# Shaping a minibinder against a CopC domain-containing protein

The target is a CopC domain-containing protein from a Thermoleophilia bacterium. The site is a surface made mostly of β-strands, mixing hydrophobic and charged side chains.

Target sequence: MRTRIGVMAAGAALAALPSSGWSATRVHITHLRVIASDTRRPAKAPLDRRRAYSYMVRYRISGPGALRVRRRALVRTLAGTVMARIVPPVEHDEAGSYFASARIPIGRHDPRGIYVLRYVIQVHDRAGHTHRAVRAIRLRFR

Starting 66-residue binder: MIFYIKEEDFELLNAFLSESKKFHRFKIDKDGRLEVSAEELKKLSKKKREYFLSKIKGRIVSFEEE

Every structure and outcome here is a computed prediction, not a lab result.

At the start, the binder's second strand pairs with target S97, F99 and S101, while its first helix lies alongside. Mutations always refer to the binder, and each variant is made from and compared with the current lead, the best design so far.

## S18G, H24F and I28V

If we make S18G, H24F and I28V, do we lose affinity? No, we are predicted to gain it, and this variant becomes the current lead. In the first helix, G18 forms backbone hydrogen bonds with target S54 and R103, perhaps because losing the side chain allows a closer approach. On the second strand, F24 and V28 keep their backbone pairing, and V28 adds contact with target R58.

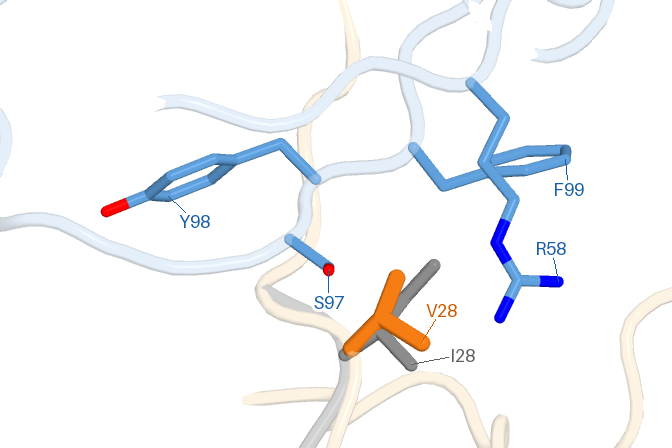
I28V beside target R58, S97, Y98 and F99, with the old side chain gray, the new one orange and target residues blue. Only one of the repeated predictions is pictured each time, with dashes for its possible hydrogen bonds; some don't hold up in repeat predictions, and the text doesn't count them.

## E7D, F10L and V28L

What do E7D, F10L and V28L do to complex formation? It is predicted to be strongly disfavoured. No reliable binding arrangement emerges, so we can only note what is at stake: the first helix's E7 salt bridge to target R58, F10 against target I35 and R40, and V28 against target F99.

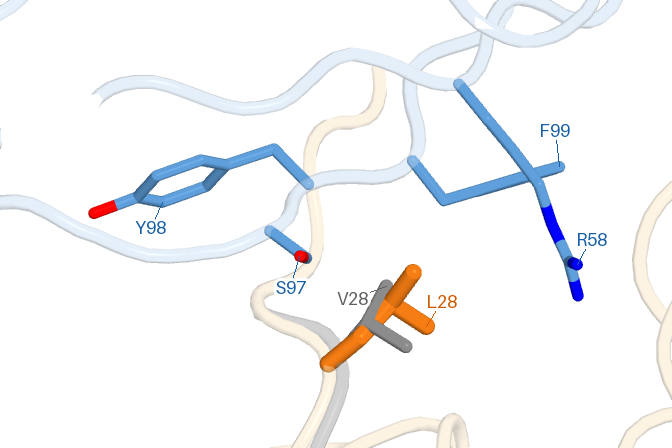
V28L with target R58, S97, Y98 and F99.

## E11P and L12E

Is the effect of E11P and L12E on affinity positive, negative or null? The prediction is strongly negative. Both new side chains only graze the target, but their helix neighbours shift: F10 trades target R40 for F99, L13 loses target F99, and L17 loses target I35. The helix may sit less well.

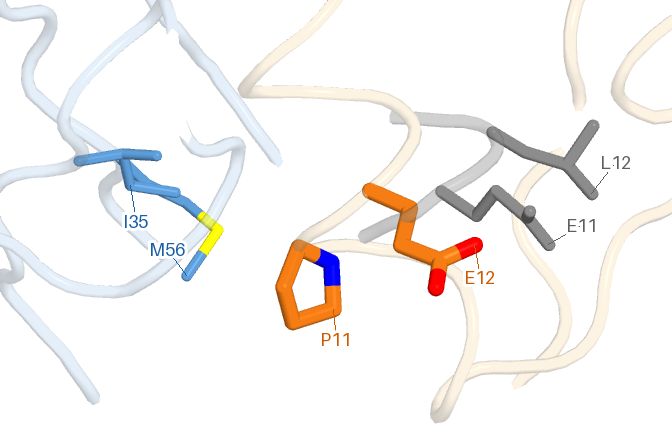
E11P and L12E near target I35 and M56, with the old binder laid onto the new pose.

## E11P, N14V and F23P

Is the interaction likely to be reinforced by E11P, N14V and F23P? Yes, reinforcement is predicted, and this becomes the current lead. Polar N14 hardly met the target, whereas V14 nestles against target I35, M56, F99 and S101, plausibly burying a greasy patch. P11 now rests on target I35, so that proline is workable in this company. In the loop, P23 keeps only target P88 from phenylalanine's broad footprint.

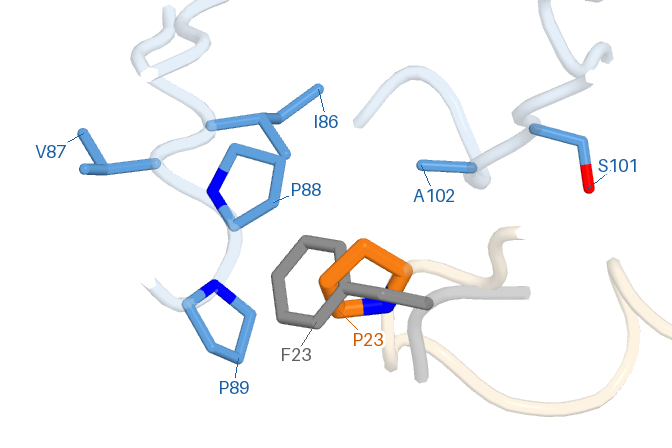
F23P with target I86, V87, P88, P89, S101 and A102.

## F26W, V28I and L34Y

Are F26W, V28I and L34Y likely to hurt the interaction? Yes, badly, according to the prediction. Strand pairing survives, and Y34 on the third strand still meets target F99, but G18 loses its hydrogen bond to target R103. Three larger side chains near target F99 may cause crowding.

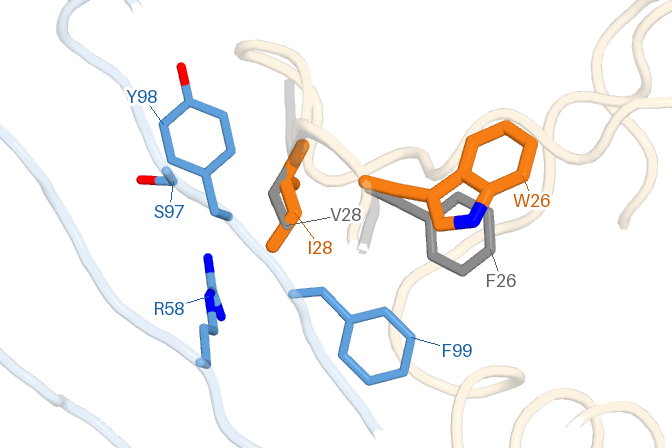
V28I and F26W with target R58, S97, Y98 and F99.

## F16L and R25K

Should we expect F16L and R25K to boost binding? Yes, a boost is predicted, giving a new current lead. On the second strand, K25 keeps arginine's salt bridges to target E91 and D93, while the close approach of like charges at target R71 disappears. Less repulsion is a plausible explanation, though L16, which like F16 only brushes target R40, could contribute.

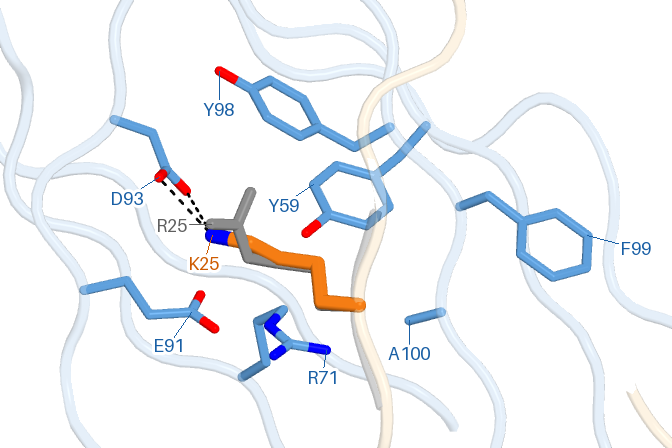
R25K among target R71, E91, D93 and Y98.

## S20Y, P23V and K25L

If we make S20Y, P23V and K25L, do we lose affinity? Yes, predicted affinity falls. L25 still lies against target E91 and Y98, but without a charge it forfeits both salt bridges, the likeliest cost. In the loop, V23 adds contact with target A102 and Y20 finds no lasting partner.

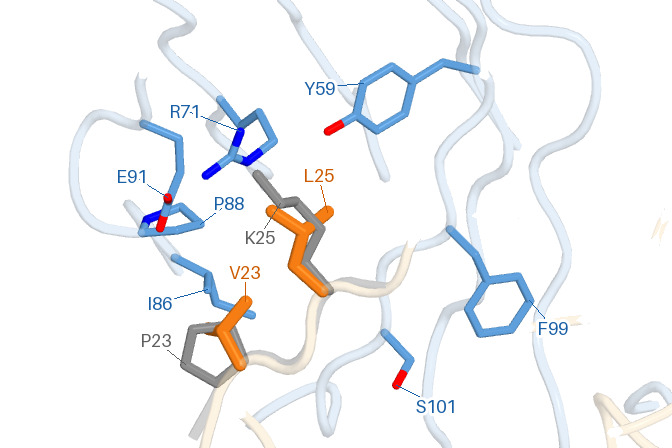
K25L and P23V near target Y59, R71, P88 and E91.

## E8K, K21G and L34V

How does complex formation fare with E8K, K21G and L34V? It is predicted to be strongly disfavoured. The contacts do not explain why: position 8 stays clear of the target, position 21 still skims target R103, and V34 still touches target F99. A more flexible loop or a loosened binder core could be responsible.

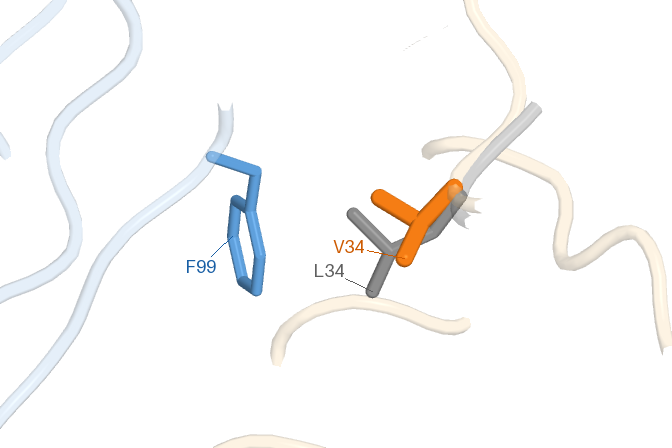
L34V beside target F99.

## L12E and K55E

Do L12E and K55E have a positive, negative or null effect on affinity? Roughly null, in the prediction, so the current lead stays. E12 in the first helix and E55 in the third both form salt bridges with target R40. Exposed charge pairs often gain little, because water already satisfies both partners.

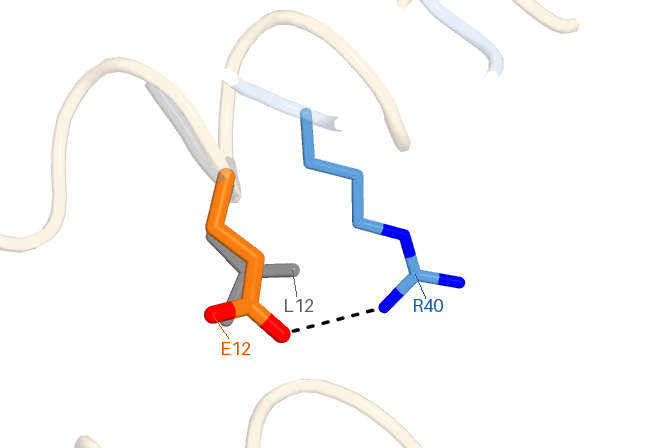
L12E beside target R40.

## L12I, F26I and L34E

Are L12I, F26I and L34E likely to reinforce the interaction? No, it is predicted to be severely undermined. I12 and I26 keep their predecessors' contacts, but E34 trades packing on target F99 for a salt bridge to target R58, probably a poor exchange at a hydrophobic spot. Binder K21 also approaches the like charge of target R103, and F10 loses target M56.

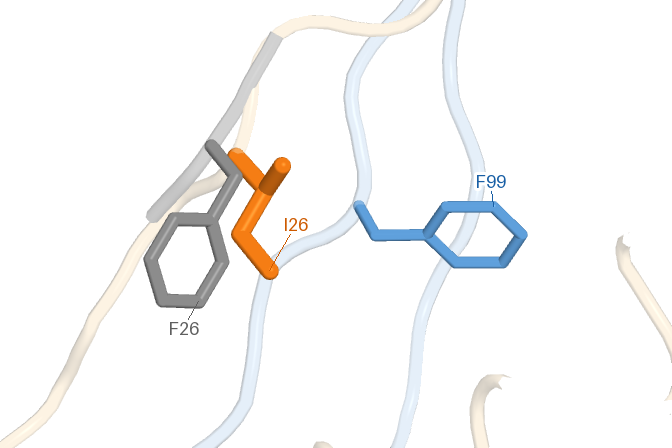
F26I beside target F99.

## L12M, K27R and Y51L

Will L12M, K27R and Y51L hurt the interaction? No, it is predicted to stay about the same, and the current lead is kept. R27 on the second strand adds hydrogen bonds to target Y98 and the backbone of target A95. Meanwhile M12 and third-helix L51 draw away from target R40, so small gains and losses may cancel.

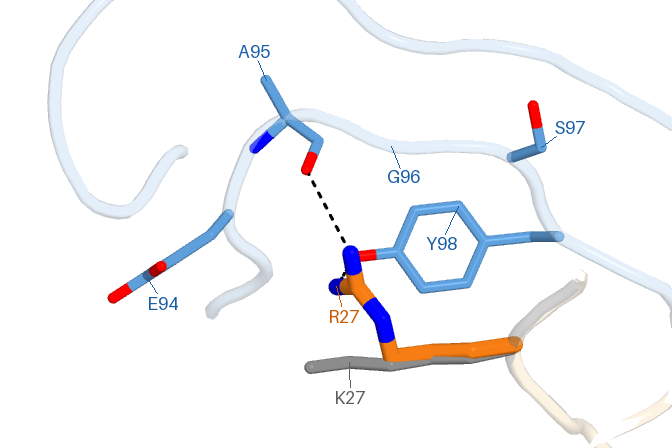
K27R with target E94, A95, G96, S97 and Y98.

## E7Y, K27Q and Y51R

Can we expect a boost in binding from E7Y, K27Q and Y51R? No, a steep decline is predicted, with no dependable placement of the binder. Y7 cannot form the salt bridge to target R58, Q27 replaces a lysine resting on target Y98, and R51 could bring positive charge near target R40. Their shares cannot be separated.

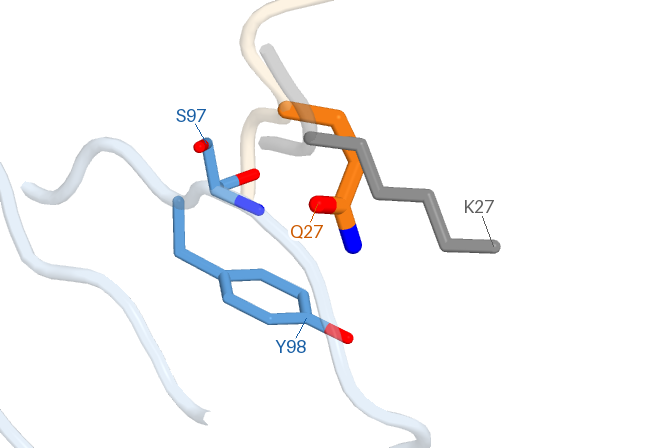
K27Q near target S97 and Y98, with the variant laid onto the earlier design's pose.

## F10T, F26V and K27M

Do we lose affinity with F10T, F26V and K27M? No, predicted affinity is roughly kept, and the current lead stands. The smaller T10 gives up target M56 and R58, but V26 and F24 now pack against target F99, and M27 still covers target Y98. Binder E7 loses its salt bridge while E19 gains one with target R40, suggesting compensation.

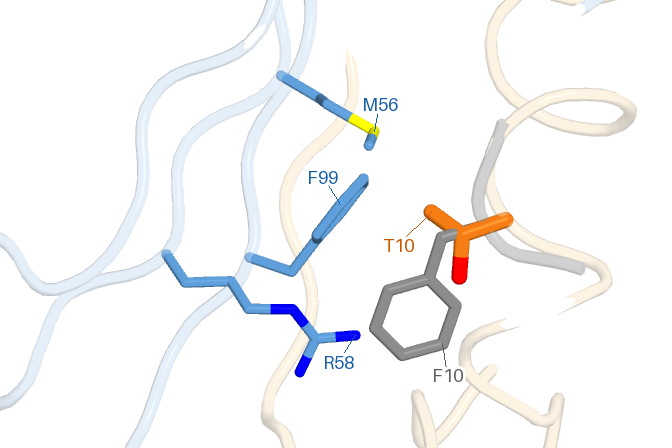
F10T with target M56, R58 and F99.

## L16M, S20A and K22S

What happens to complex formation with L16M, S20A and K22S? It is predicted to be disfavoured. Helix residue M16 and loop residue A20 lose faint contacts with target R40 and R103, while S22 remains peripheral. Binder F10 also leaves target M56, but these small shifts offer no clear explanation.

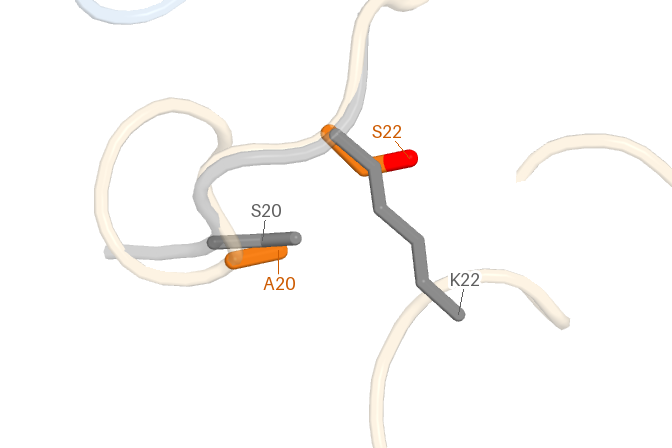
K22S and S20A, with no target residue close enough to be drawn.

## F24M, L34I and Y51I

Is the effect of F24M, L34I and Y51I on affinity positive, negative or null? Negative, by prediction. M24 keeps its backbone bond to target S101, and I34 still meets target F99. I51 loses a light touch on target R40, and binder K55 comes close to that arginine, so repulsion may contribute.

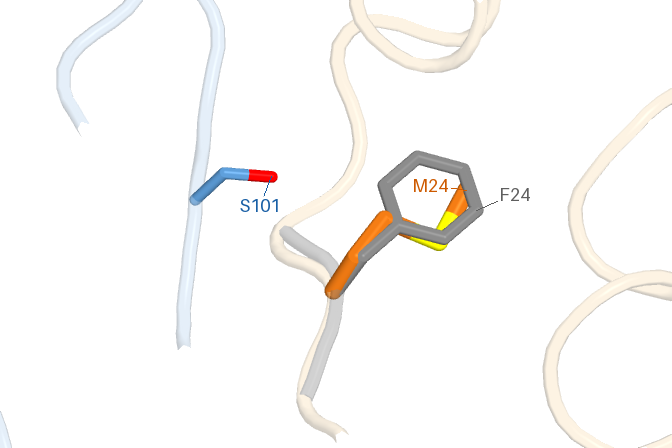
F24M beside target S101.

## P11Y, K25F and V28T

Do P11Y, K25F and V28T reinforce the interaction? No, they are predicted to undermine it greatly, leaving the binder's position unresolved. F25 cannot form salt bridges with target E91 and D93, T28 brings a hydroxyl where valine met aromatic rings, and Y11 adds bulk where proline met target I35. Any could matter.

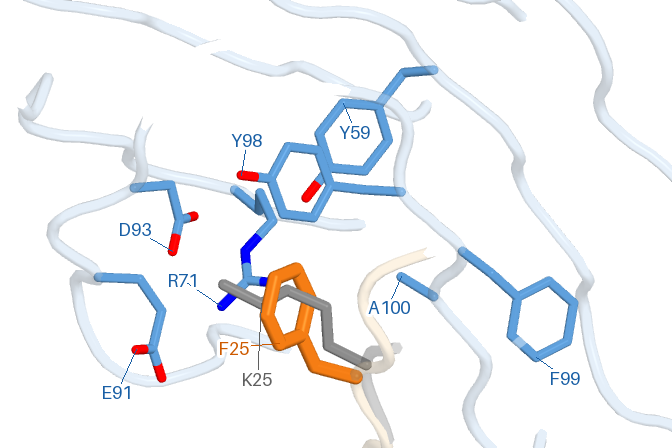
K25F among target R71, E91, D93 and Y98.

## F10W, G18Q and V28H

Are F10W, G18Q and V28H likely to harm the interaction? Yes, heavy harm is predicted. Q18 forms hydrogen bonds with target S37 and S54, and H28 adds one to the backbone of target Y98. Yet position 18's bond to target R103 disappears, W10 loses target M56, and P11 loses target I35. The extra bulk may displace the helix.

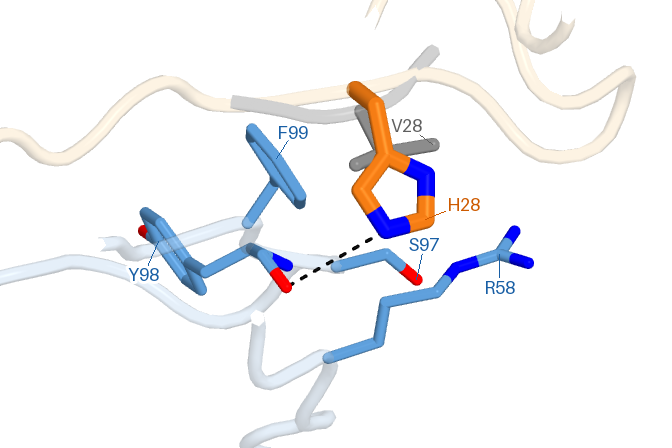
V28H with target R58, S97, Y98 and F99.

## E7F, P11L and L12F

Should we expect E7F, P11L and L12F to boost binding? No, a sharp decline is predicted. F7 swaps the salt bridge to target R58 for packing on target F99, L11 moves from target I35 to M56, and F12 stays on target R40. Binder V14 loses target M56, F99 and S101, as though its larger neighbours prop the helix away.

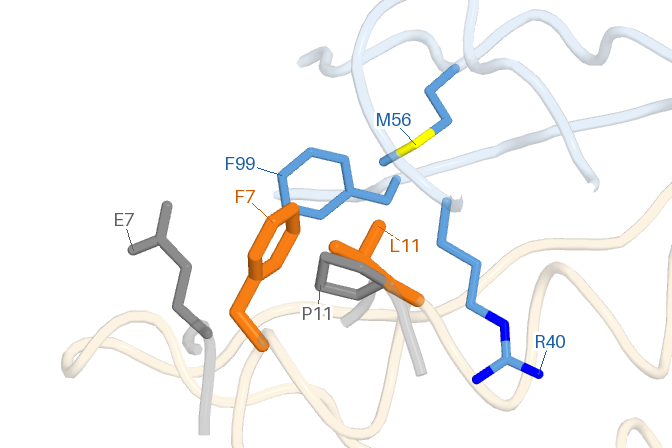
P11L and E7F near target R40, M56 and F99, with the old binder laid onto the new pose.

## What this target wants from a binder

The best design carries E11P, N14V, F16L, S18G, F23P, H24F, R25K and I28V. It is predicted to bind far better than the start, with a confidently modelled interface.

Final binder: MIFYIKEEDFPLLVALLGESKKPFKFKVDKDGRLEVSAEELKKLSKKKREYFLSKIKGRIVSFEEE

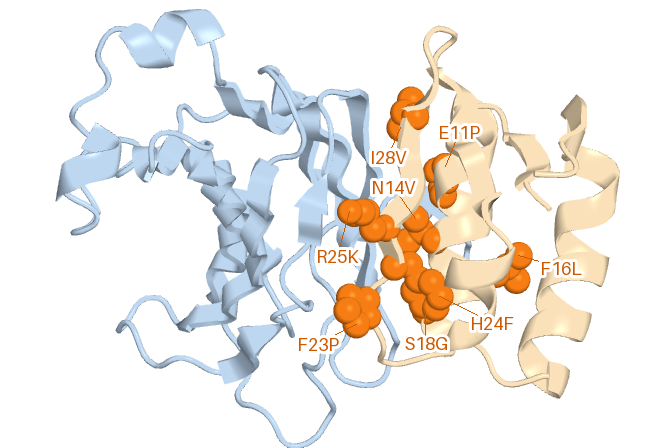
The final complex, with the target pale blue, the binder pale orange and side chains that differ from the start as orange spheres.

The predictions favour a binder strand whose positions 24, 26 and 28 pair with the backbone of target S101, F99 and S97. Around target F99, they favour compact hydrophobic side chains: valine at binder positions 14 and 28, and leucine at 34. Binder K25 suits target E91 and D93, glycine at 18 lets the helix backbone reach target R103, and E7 complements target R58, although that salt bridge can be lost without a predicted penalty.

Binder positions 12 and 27 appear more forgiving, and extra salt bridges to target R40 bring no predicted gain. The predictions argue against removing the charge at 25, replacing V28 or L34, or crowding the helix face with large side chains. Because the mutations come in groups, each of these preferences remains an inference.